User: A tyrosine on a target loop sits against both a strand and a helix of a 63-residue minibinder. The target is bacterial orotidine 5'-phosphate decarboxylase.

Target sequence: MRRLCVALDTHLEEALKLVELLKGYPLIYKIGYKLFVSHGVEVIRKVRDIDYSAELFLDLKLHDIPNTVRNGVLSATTLGVDYLTLHTLGGSEMIKRASEVKGNIKLLGVTLLTSHNEEYLNEMGISLSKEELVLRLAQIGLENGCDGLVCSAHEVAFLKEKLGNFIAVVPGIRPYKVEGDDQKRTALPEEAVERGADIIVVGRPILKAQEPRKVVEDILKRIDR

Starting binder: MRKRKAVEKTFRNAEGRKMRVKMRLPKDASVEEIVEELRRAKEAFKGELTPELIKELMEEALQ

Here is the predicted structure of the unmutated complex.
């Protein structure tokens, strides 16, 4: 079953009102730096108190020396989160040490960020193309214990062709095209699923909707296979 | 630290909306712990869990 992840990139009160409005839908909620830096584990408890069955994606993109990341993953297991990101740039040992203690958490590898363009690669002295580096990092992640990857709608089909099956988490999904959107970085819900997405991540189109329930219901129908 | 497990089911409520119940338990949960967690799930879903679904959740949790 394909899944919808709602990105709660907003203030706590607005996030909790949205969770209350959407409770009962089979959703994942993504908690990133904004909520976690401001509120810590309290946001996890409050979301779970509202929506008993909600799955939680803690999107911290862990990147540190191996033992530090391992301890972070151990701590995350006590929170009852379901998904946790780390940077594959951290390398094989970091990922392996994280995987050894993940328990029921699905570890999601992040390869390159949208800000990591060709100019960034040149600045860093990296001679690999963006595509080559993404593939290298994805392979490192999956080989050392990542259960899945965060990848763009543009990358997902290519990565699954090269690396086989993995949990594909695809951000940048919008229920309709918006003028000015980066066509390579955005996709419709059904397009992402067709390309191999397992979890689509939607933020502002739900956060700013006049009727968030209707938007969620529409998306869930379009990804239901 | 006790290892954990989840027991989950999807169902359609009276309005036809697809719903999901997911109970989180210690992997070695006692009968008493399972009953208490099932009570919490029932409270959270306020009558939307049919007796048949409750039975399925209990049976899977005991495995």
């Amino acid at each position: 079953m394909r899944r919808l992840c709602v990105a709660l990139d907003t203030h706590l009160e607005e996030a909790l009102k949205l969770v209350e409005l959407l409770k009962g839908y089979p959703l994942i909620y993504k908690i990133g730096y904004k909520l976690f830096v401001s509120h810590g584990v309290e946001v996890i408890r409050k979301v779970r108190d509202i929506d008993y069955s909600a799955e939680l994606f803690l999107d911290l993109k862990l990147h540190d020396i191996p033992n530090t990341v391992r301890n972070g993953v151990l701590s995350a297991t006590t929170l009852g989160v379901d998904y946790l990101t780390l940077h594959t740039l951290g390398g094989s040992e970091m990922i392996k040490r994280a995987s050894e203690v993940k328990g029921n958490i699905k570890l999601l590898g992040v390869t390159l960020l949208t800000s990591h363009n060709e100019e960034y690669l040149n600045e860093m002295g990296i001679s690999l193309s963006k595509e080559e580096l993404v593939l290298r990092l994805a392979q490192i992640g999956l080989e050392n214990g990542c259960d899945g990857l965060v990848c763009s709608a543009h990358e997902v089909a290519f990565l699954k062709e090269k690396l086989g099956n993995f949990i594909a988490v695809v951000p940048g999904i919008r229920p309709y095209k918006v003028e000015g959107d980066d066509q390579k970085r955005t996709a419709l819900p059904e397009e992402a699923v067709e390309r191999g997405a397992d979890i689509i991540v939607v933020g502002r189109p739900i956060l700013k909707a006049q009727e968030p329930r209707k938007v969620v219901e529409d998306i869930l129908k379009r990804i239901d296979r | 630290m006790r290892k954990r497990k989840a027991v989950e089911k999807t169902f359609r409520n009276a309005e036809g909306r697809k719903m999901r119940v997911k109970m989180r338990l210690p992997k070695d949960a006692s009968v008493e712990e399972i009953v208490e967690e099932l009570r919490r799930a029932k409270e959270a879903f306020k009558g939307e869990l049919t007796p048949e679904l409750i039975k399925e959740l209990m049976e899977e949790a005991l495995q």

Reply: That is the target's Tyr52. Every structure and outcome here is computed, with designs judged at their predicted interface, and nothing is measured. Each round is compared with the parent, the best design so far. Mutated positions are the binder's, and the residues they contact are the target's.

User: Round one changes arginine 4 to isoleucine and alanine 44 to valine. Arg4's backbone hydrogen-bonds to Asn104, and Ala44 rests on Tyr52. Before I order it, does it hurt predicted binding?

Reply: Yes, predicted binding suffers. No reliable pose emerges, so neither mutation can be singled out.

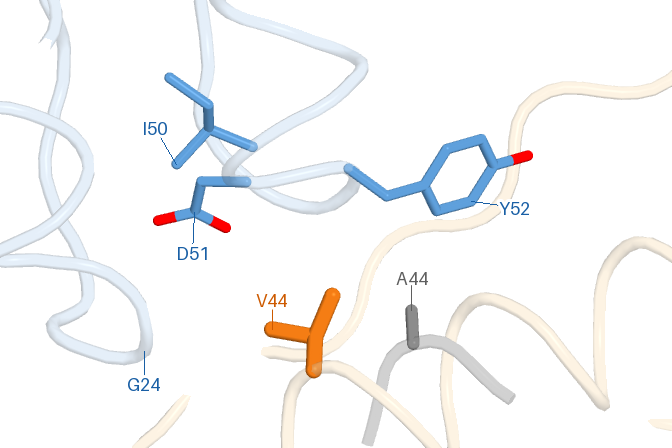
Alanine 44 to valine near the target's Tyr52, with the old side chain gray, the new one orange and target residues blue. Here and below, any dashes link polar atoms that lie close in one sampled model; some don't hold up in repeat predictions, and the text doesn't count them.

User: What consequence do lysine 22 to methionine and glutamate 37 to proline have? Lys22 forms salt bridges with Glu55 and Asp82, and Glu37 hydrogen-bonds to Tyr52.

Reply: Predicted binding becomes much weaker, with no trustworthy pose. Methionine lacks the charge, and proline may distort the helix.

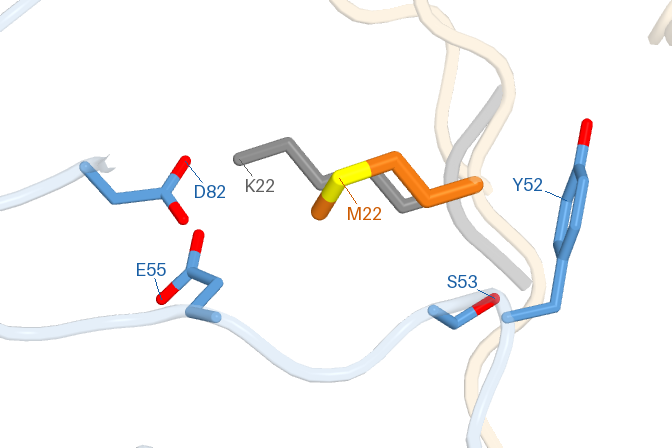
Lysine 22 to methionine, overlaid on the parent's pose near the target's Glu55 and Asp82.

User: Would arginine 20 to tyrosine with glutamate 37 to phenylalanine be predicted to bind less well? Arg20 pairs with Glu55 but lies near the target's Arg3; Glu37 contacts Tyr52.

Reply: Yes, less well in the prediction. The placement is too uncertain to show why.

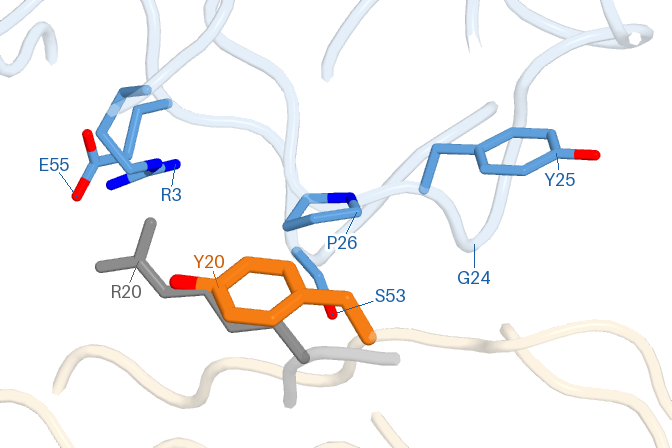
Arginine 20 to tyrosine near the target's Arg3, Pro26 and Glu55.

User: Does arginine 20 to tyrosine alone, giving up that Glu55 salt bridge, leave modelled affinity intact?

Reply: Predicted affinity actually rises greatly, and this becomes the parent. Tyr20 packs against Met1, Arg3 and Glu55, hydrogen-bonding to Glu55. A neutral ring probably relieves repulsion from Arg3. This also implicates Phe37 in the previous loss.

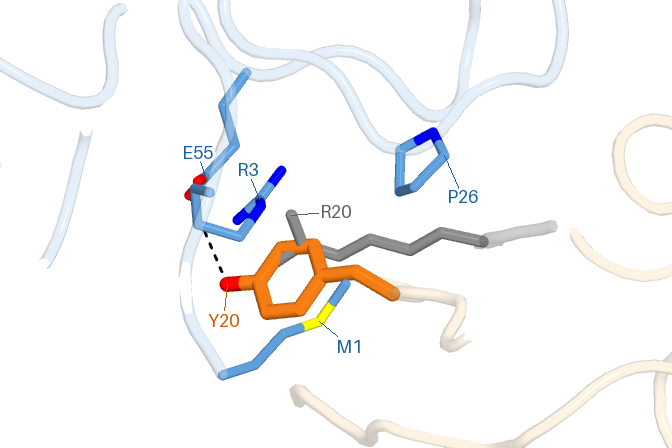
Arginine 20 to tyrosine among the target's Met1, Arg3, Pro26 and Glu55.

User: Give a verdict on lysine 22 to arginine with threonine 50 to serine. Lys22 bridges Glu55 and Asp82; Thr50 has no steady contact.

Reply: Tighter, as modelled, so both carry forward. The pose shifts: Arg22 keeps the Glu55 salt bridge, loses Asp82, and meets Ser53 through packing and a backbone hydrogen bond. The binder's Arg2 gains a backbone bond to Asn104. Arg22 is the likelier contributor, though it isn't isolated.

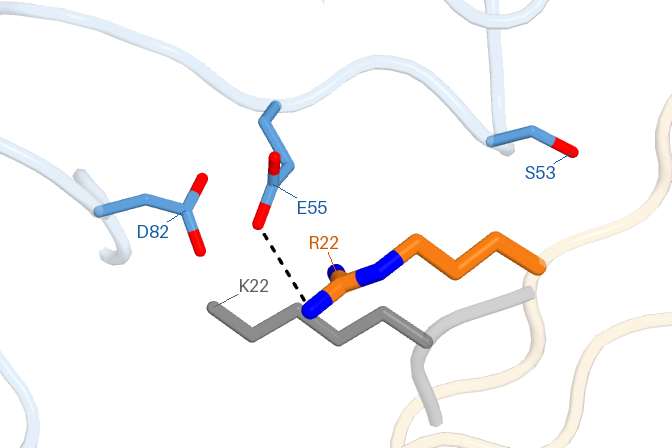
Lysine 22 to arginine beside the target's Ser53, Glu55 and Asp82.

User: Met19 lies against Gly24. Which is predicted to bind more tightly, methionine 19 to arginine or the parent?

Reply: The parent, by a wide predicted margin. Arg19 still touches Gly24, but the binder's Arg17 loses its hydrogen bond to Lys23's backbone. Another positive charge may be unwelcome there.

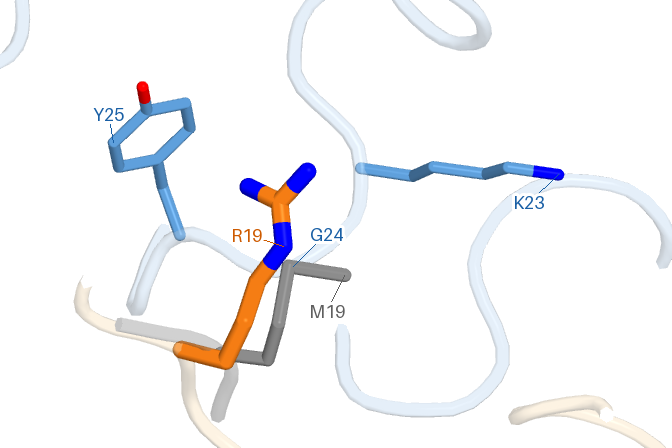
Methionine 19 to arginine near the target's Lys23, Gly24 and Tyr25.

User: Does methionine 19 to leucine with tyrosine 20 to glutamine hurt? Met19 touches Gly24, and Tyr20 now covers Tyr25, Pro26 and Ser53.

Reply: Yes, predicted binding suffers badly. Leu19 adds contact with Tyr25, while Gln20 keeps its backbone bonds but packs only on Pro26. Losing the broad ring is a plausible cause.

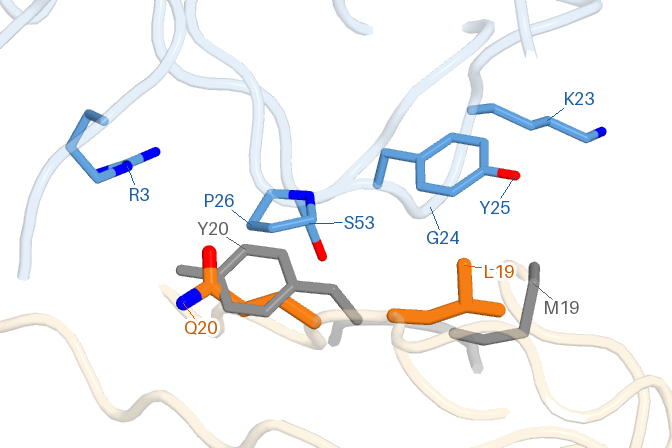
Tyrosine 20 to glutamine and methionine 19 to leucine near the target's Gly24, Tyr25 and Pro26.

User: What follows from arginine 4 to methionine and alanine 44 to leucine? The old residues touch Asn104 and Tyr52, respectively.

Reply: Binding is computed to be far weaker, with no dependable pose. As in round one, a larger residue 44 may crowd Tyr52, but position 4 changes too.

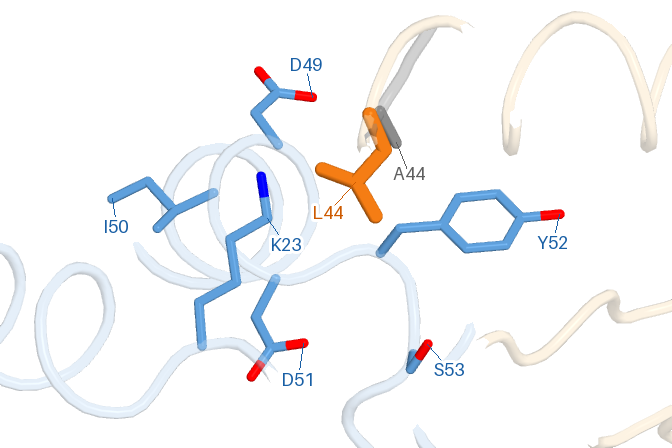
Alanine 44 to leucine, overlaid on the parent's pose near the target's Tyr52.

User: Would alanine 44 to arginine with phenylalanine 45 to arginine be expected to bind less well? Ala44 contacts Tyr52, and Phe45 only grazes Tyr52 and Ser53.

Reply: Yes, far less well by prediction, and the docking is uncertain. Two long, charged side chains may fit poorly against that ring.

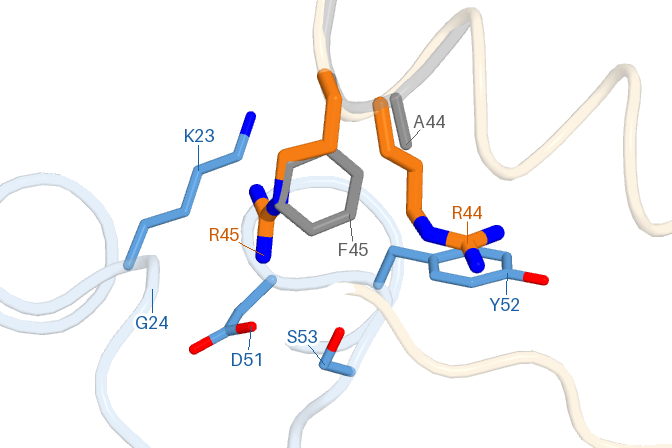
Phenylalanine 45 to arginine and alanine 44 to arginine, overlaid on the parent's pose near the target's Lys23 and Tyr52.

User: Do tyrosine 20 to phenylalanine and alanine 41 to leucine leave computed affinity intact? Tyr20 covers Tyr25, Pro26 and Ser53; Ala41 touches Tyr52.

Reply: No, predicted affinity drops sharply. Phe20 keeps that packing but loses a backbone bond to Ser53. Leu41 touches Tyr52, while the binder's Met23 no longer does. Either the missing hydroxyl or the added bulk could matter.

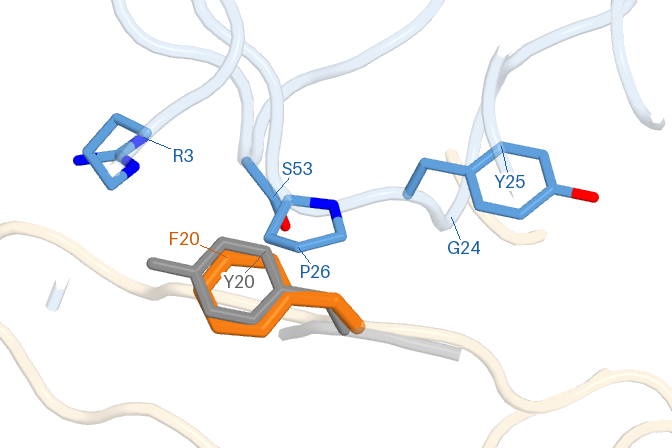
Tyrosine 20 to phenylalanine beside the target's Tyr25, Pro26 and Ser53.

User: And the verdict on alanine 41 to valine alone, at that same Tyr52 contact?

Reply: Much looser, as modelled. Val41 reaches Tyr52, but the binder's Met23 loses that contact and its Tyr20 loses Ser53. Even modest extra bulk seems to pry the surfaces apart.

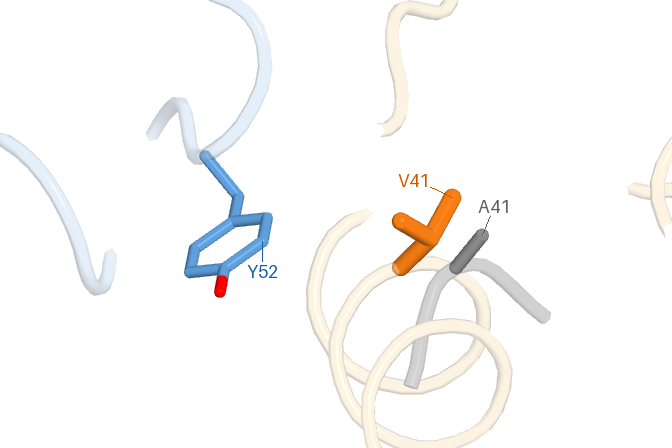
Alanine 41 to valine beside the target's Tyr52.

User: Compare lysine 3 to arginine plus glutamate 37 to leucine with the parent. Lys3 brushes Gly103 and Asn104; Glu37 hydrogen-bonds to Tyr52.

Reply: The parent is predicted to bind far more tightly, and the variant has no convincing pose. I suspect leucine, which cannot make that hydrogen bond.

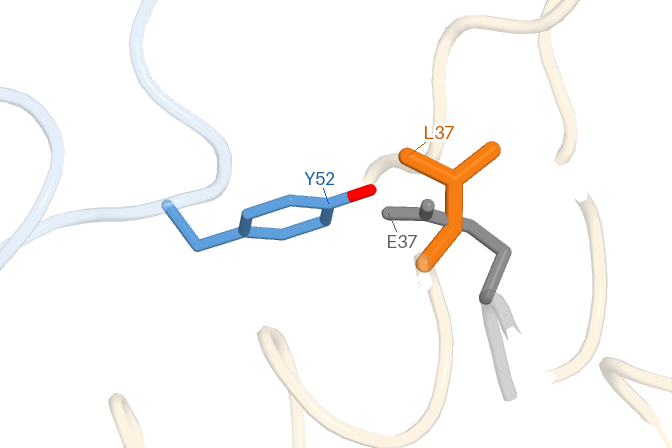
Glutamate 37 to leucine near the target's Tyr52.

User: Is predicted binding harmed by methionine 19 to isoleucine with arginine 22 to valine? Met19 contacts Gly24, and Arg22 contacts Ser53 and Glu55.

Reply: Yes, predicted binding suffers. Ile19 keeps Gly24 and Val22 keeps Ser53, but the Glu55 salt bridge disappears, which may explain the loss.

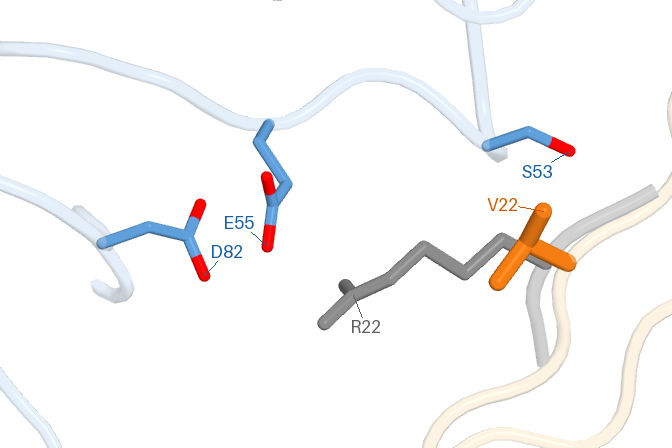
Arginine 22 to valine near the target's Ser53, Glu55 and Asp82.

User: What do methionine 1 to phenylalanine and phenylalanine 45 to tyrosine do? The binder's Met1 touches Thr77 and Gly103, and its Phe45 skims Tyr52 and Ser53.

Reply: Predicted binding becomes stronger, making this the parent. Phe1 lies against Gly103 and Asn104. Tyr45 packs on Lys23 and Tyr52 and hydrogen-bonds to Ser53, though the binder's Tyr20 loses its backbone bond there. The new hydroxyl plausibly helps, but the credit cannot be divided.

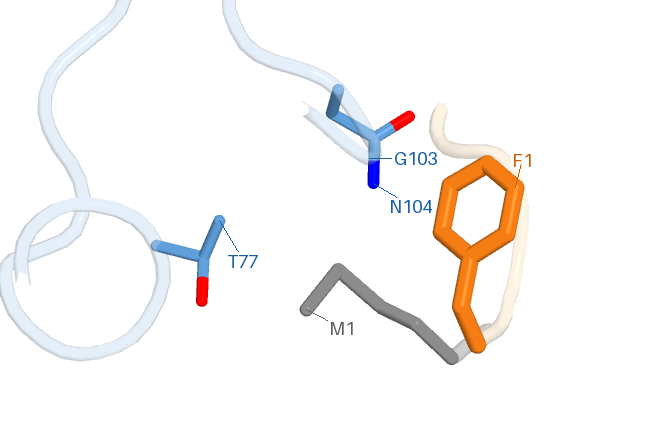
Methionine 1 to phenylalanine near the target's Thr77, Gly103 and Asn104.

User: Would arginine 24 to glutamine with tyrosine 45 to tryptophan be predicted to bind less well? Arg24, near the target's Arg48, hydrogen-bonds to the backbone of Tyr52, Ser53 and Ala54; Tyr45 bonds to Ser53.

Reply: Yes, much less well in the prediction, with no secure pose. Glutamine may be too short for that network, and tryptophan is bulkier and lacks the hydroxyl.

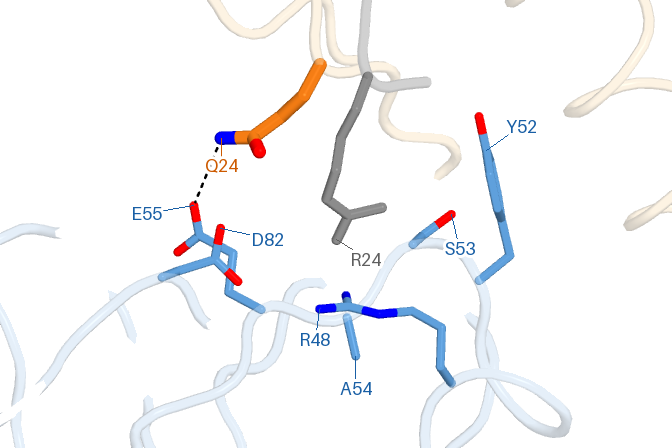
Arginine 24 to glutamine near the target's Arg48, Tyr52, Ser53 and Ala54.

User: Does arginine 4 to glutamine, at the Asn104 contact, leave modelled affinity intact?

Reply: Yes, predicted affinity is about the same, and the parent stays. Gln4 retains the packing and backbone bond, so the charge seems dispensable. That adds suspicion to position 44 in the earlier pairs.

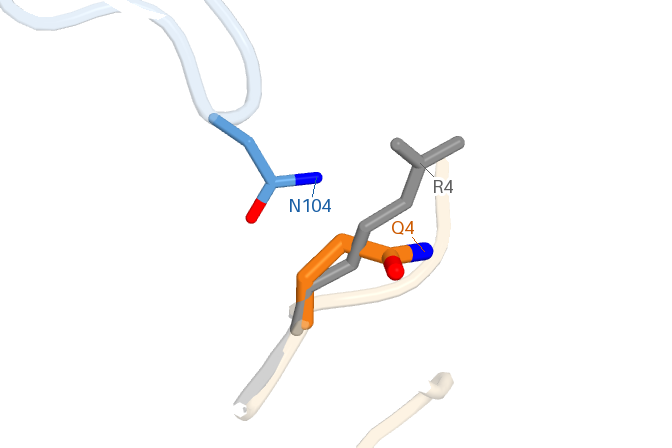
Arginine 4 to glutamine beside the target's Asn104.

User: Glu37 packs on Tyr52 and hydrogen-bonds to it. Is glutamate 37 to valine predicted to be tighter, looser or the same?

Reply: Far looser, as computed. Val37 keeps the packing without the hydrogen bond, and the binder's Ala41 loses Tyr52. This suggests a polar partner matters here, consistent with the other replacements.

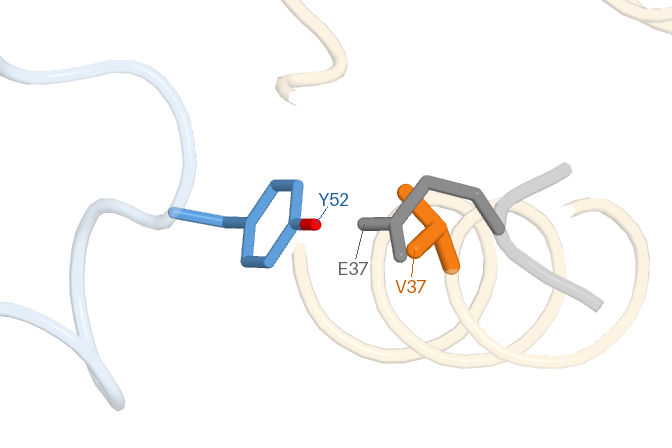
Glutamate 37 to valine beside the target's Tyr52.

User: Which is expected to bind more tightly, the parent or methionine 23 to leucine with glutamate 36 to arginine? Met23 touches Tyr52; Glu36 has no lasting contact.

Reply: The parent, by a large predicted margin. Leu23 still touches Tyr52 and Arg36 makes no steady contact, but the binder's Tyr45 loses Tyr52 and its Tyr20 loses Tyr25. Branching may disturb the fit, although the charge reversal could also contribute.

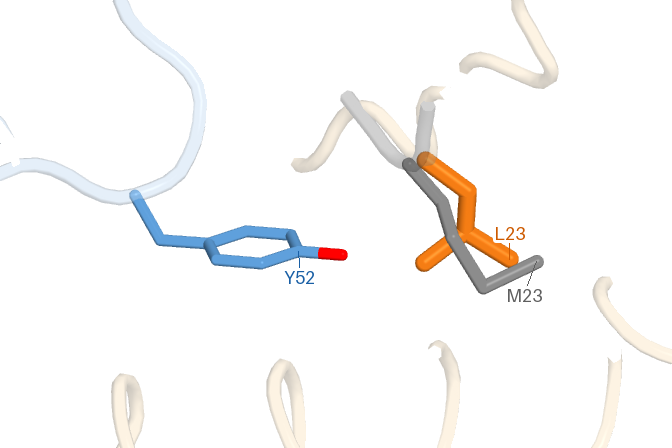
Methionine 23 to leucine beside the target's Tyr52.

User: Which design comes out best, and what does this target want?

Reply: The best carries Phe1, Tyr20, Arg22, Tyr45 and Ser50. It is predicted to bind far better than the start, with a confidently modelled interface.

Final binder: FRKRKAVEKTFRNAEGRKMYVRMRLPKDASVEEIVEELRRAKEAYKGELSPELIKELMEEALQ

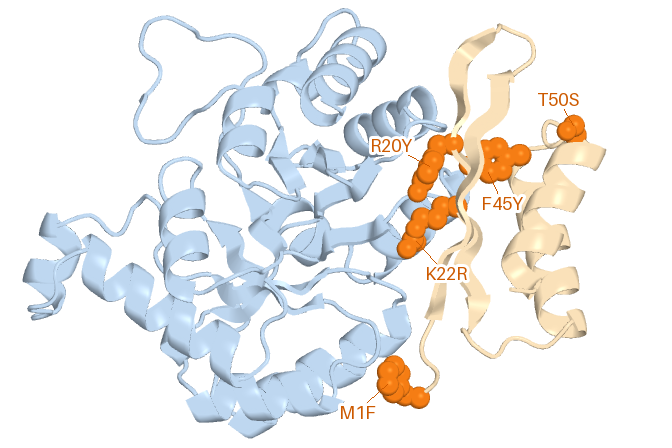
The final complex, with the target pale blue, the binder pale orange and side chains that differ from the start as orange spheres.

The predictions favor a close fit around the target's Tyr52: hydrogen-bonding Glu37, small alanines at 41 and 44, flexible Met23, and Tyr45 reaching Ser53. Along the binder's strand, they favor Met19 against Gly24, tyrosine at 20 over Tyr25 and Pro26, a positive residue 22 for Glu55, and Arg24 bonding to the loop backbone. Near Asn104, position 4 accepts arginine or glutamine.

They disfavor arginine at 19, hydrophobic replacements at 37 and extra bulk at 41. The preferences at 22, 23, 24, 44 and 45 are less certain, because those positions change only alongside others.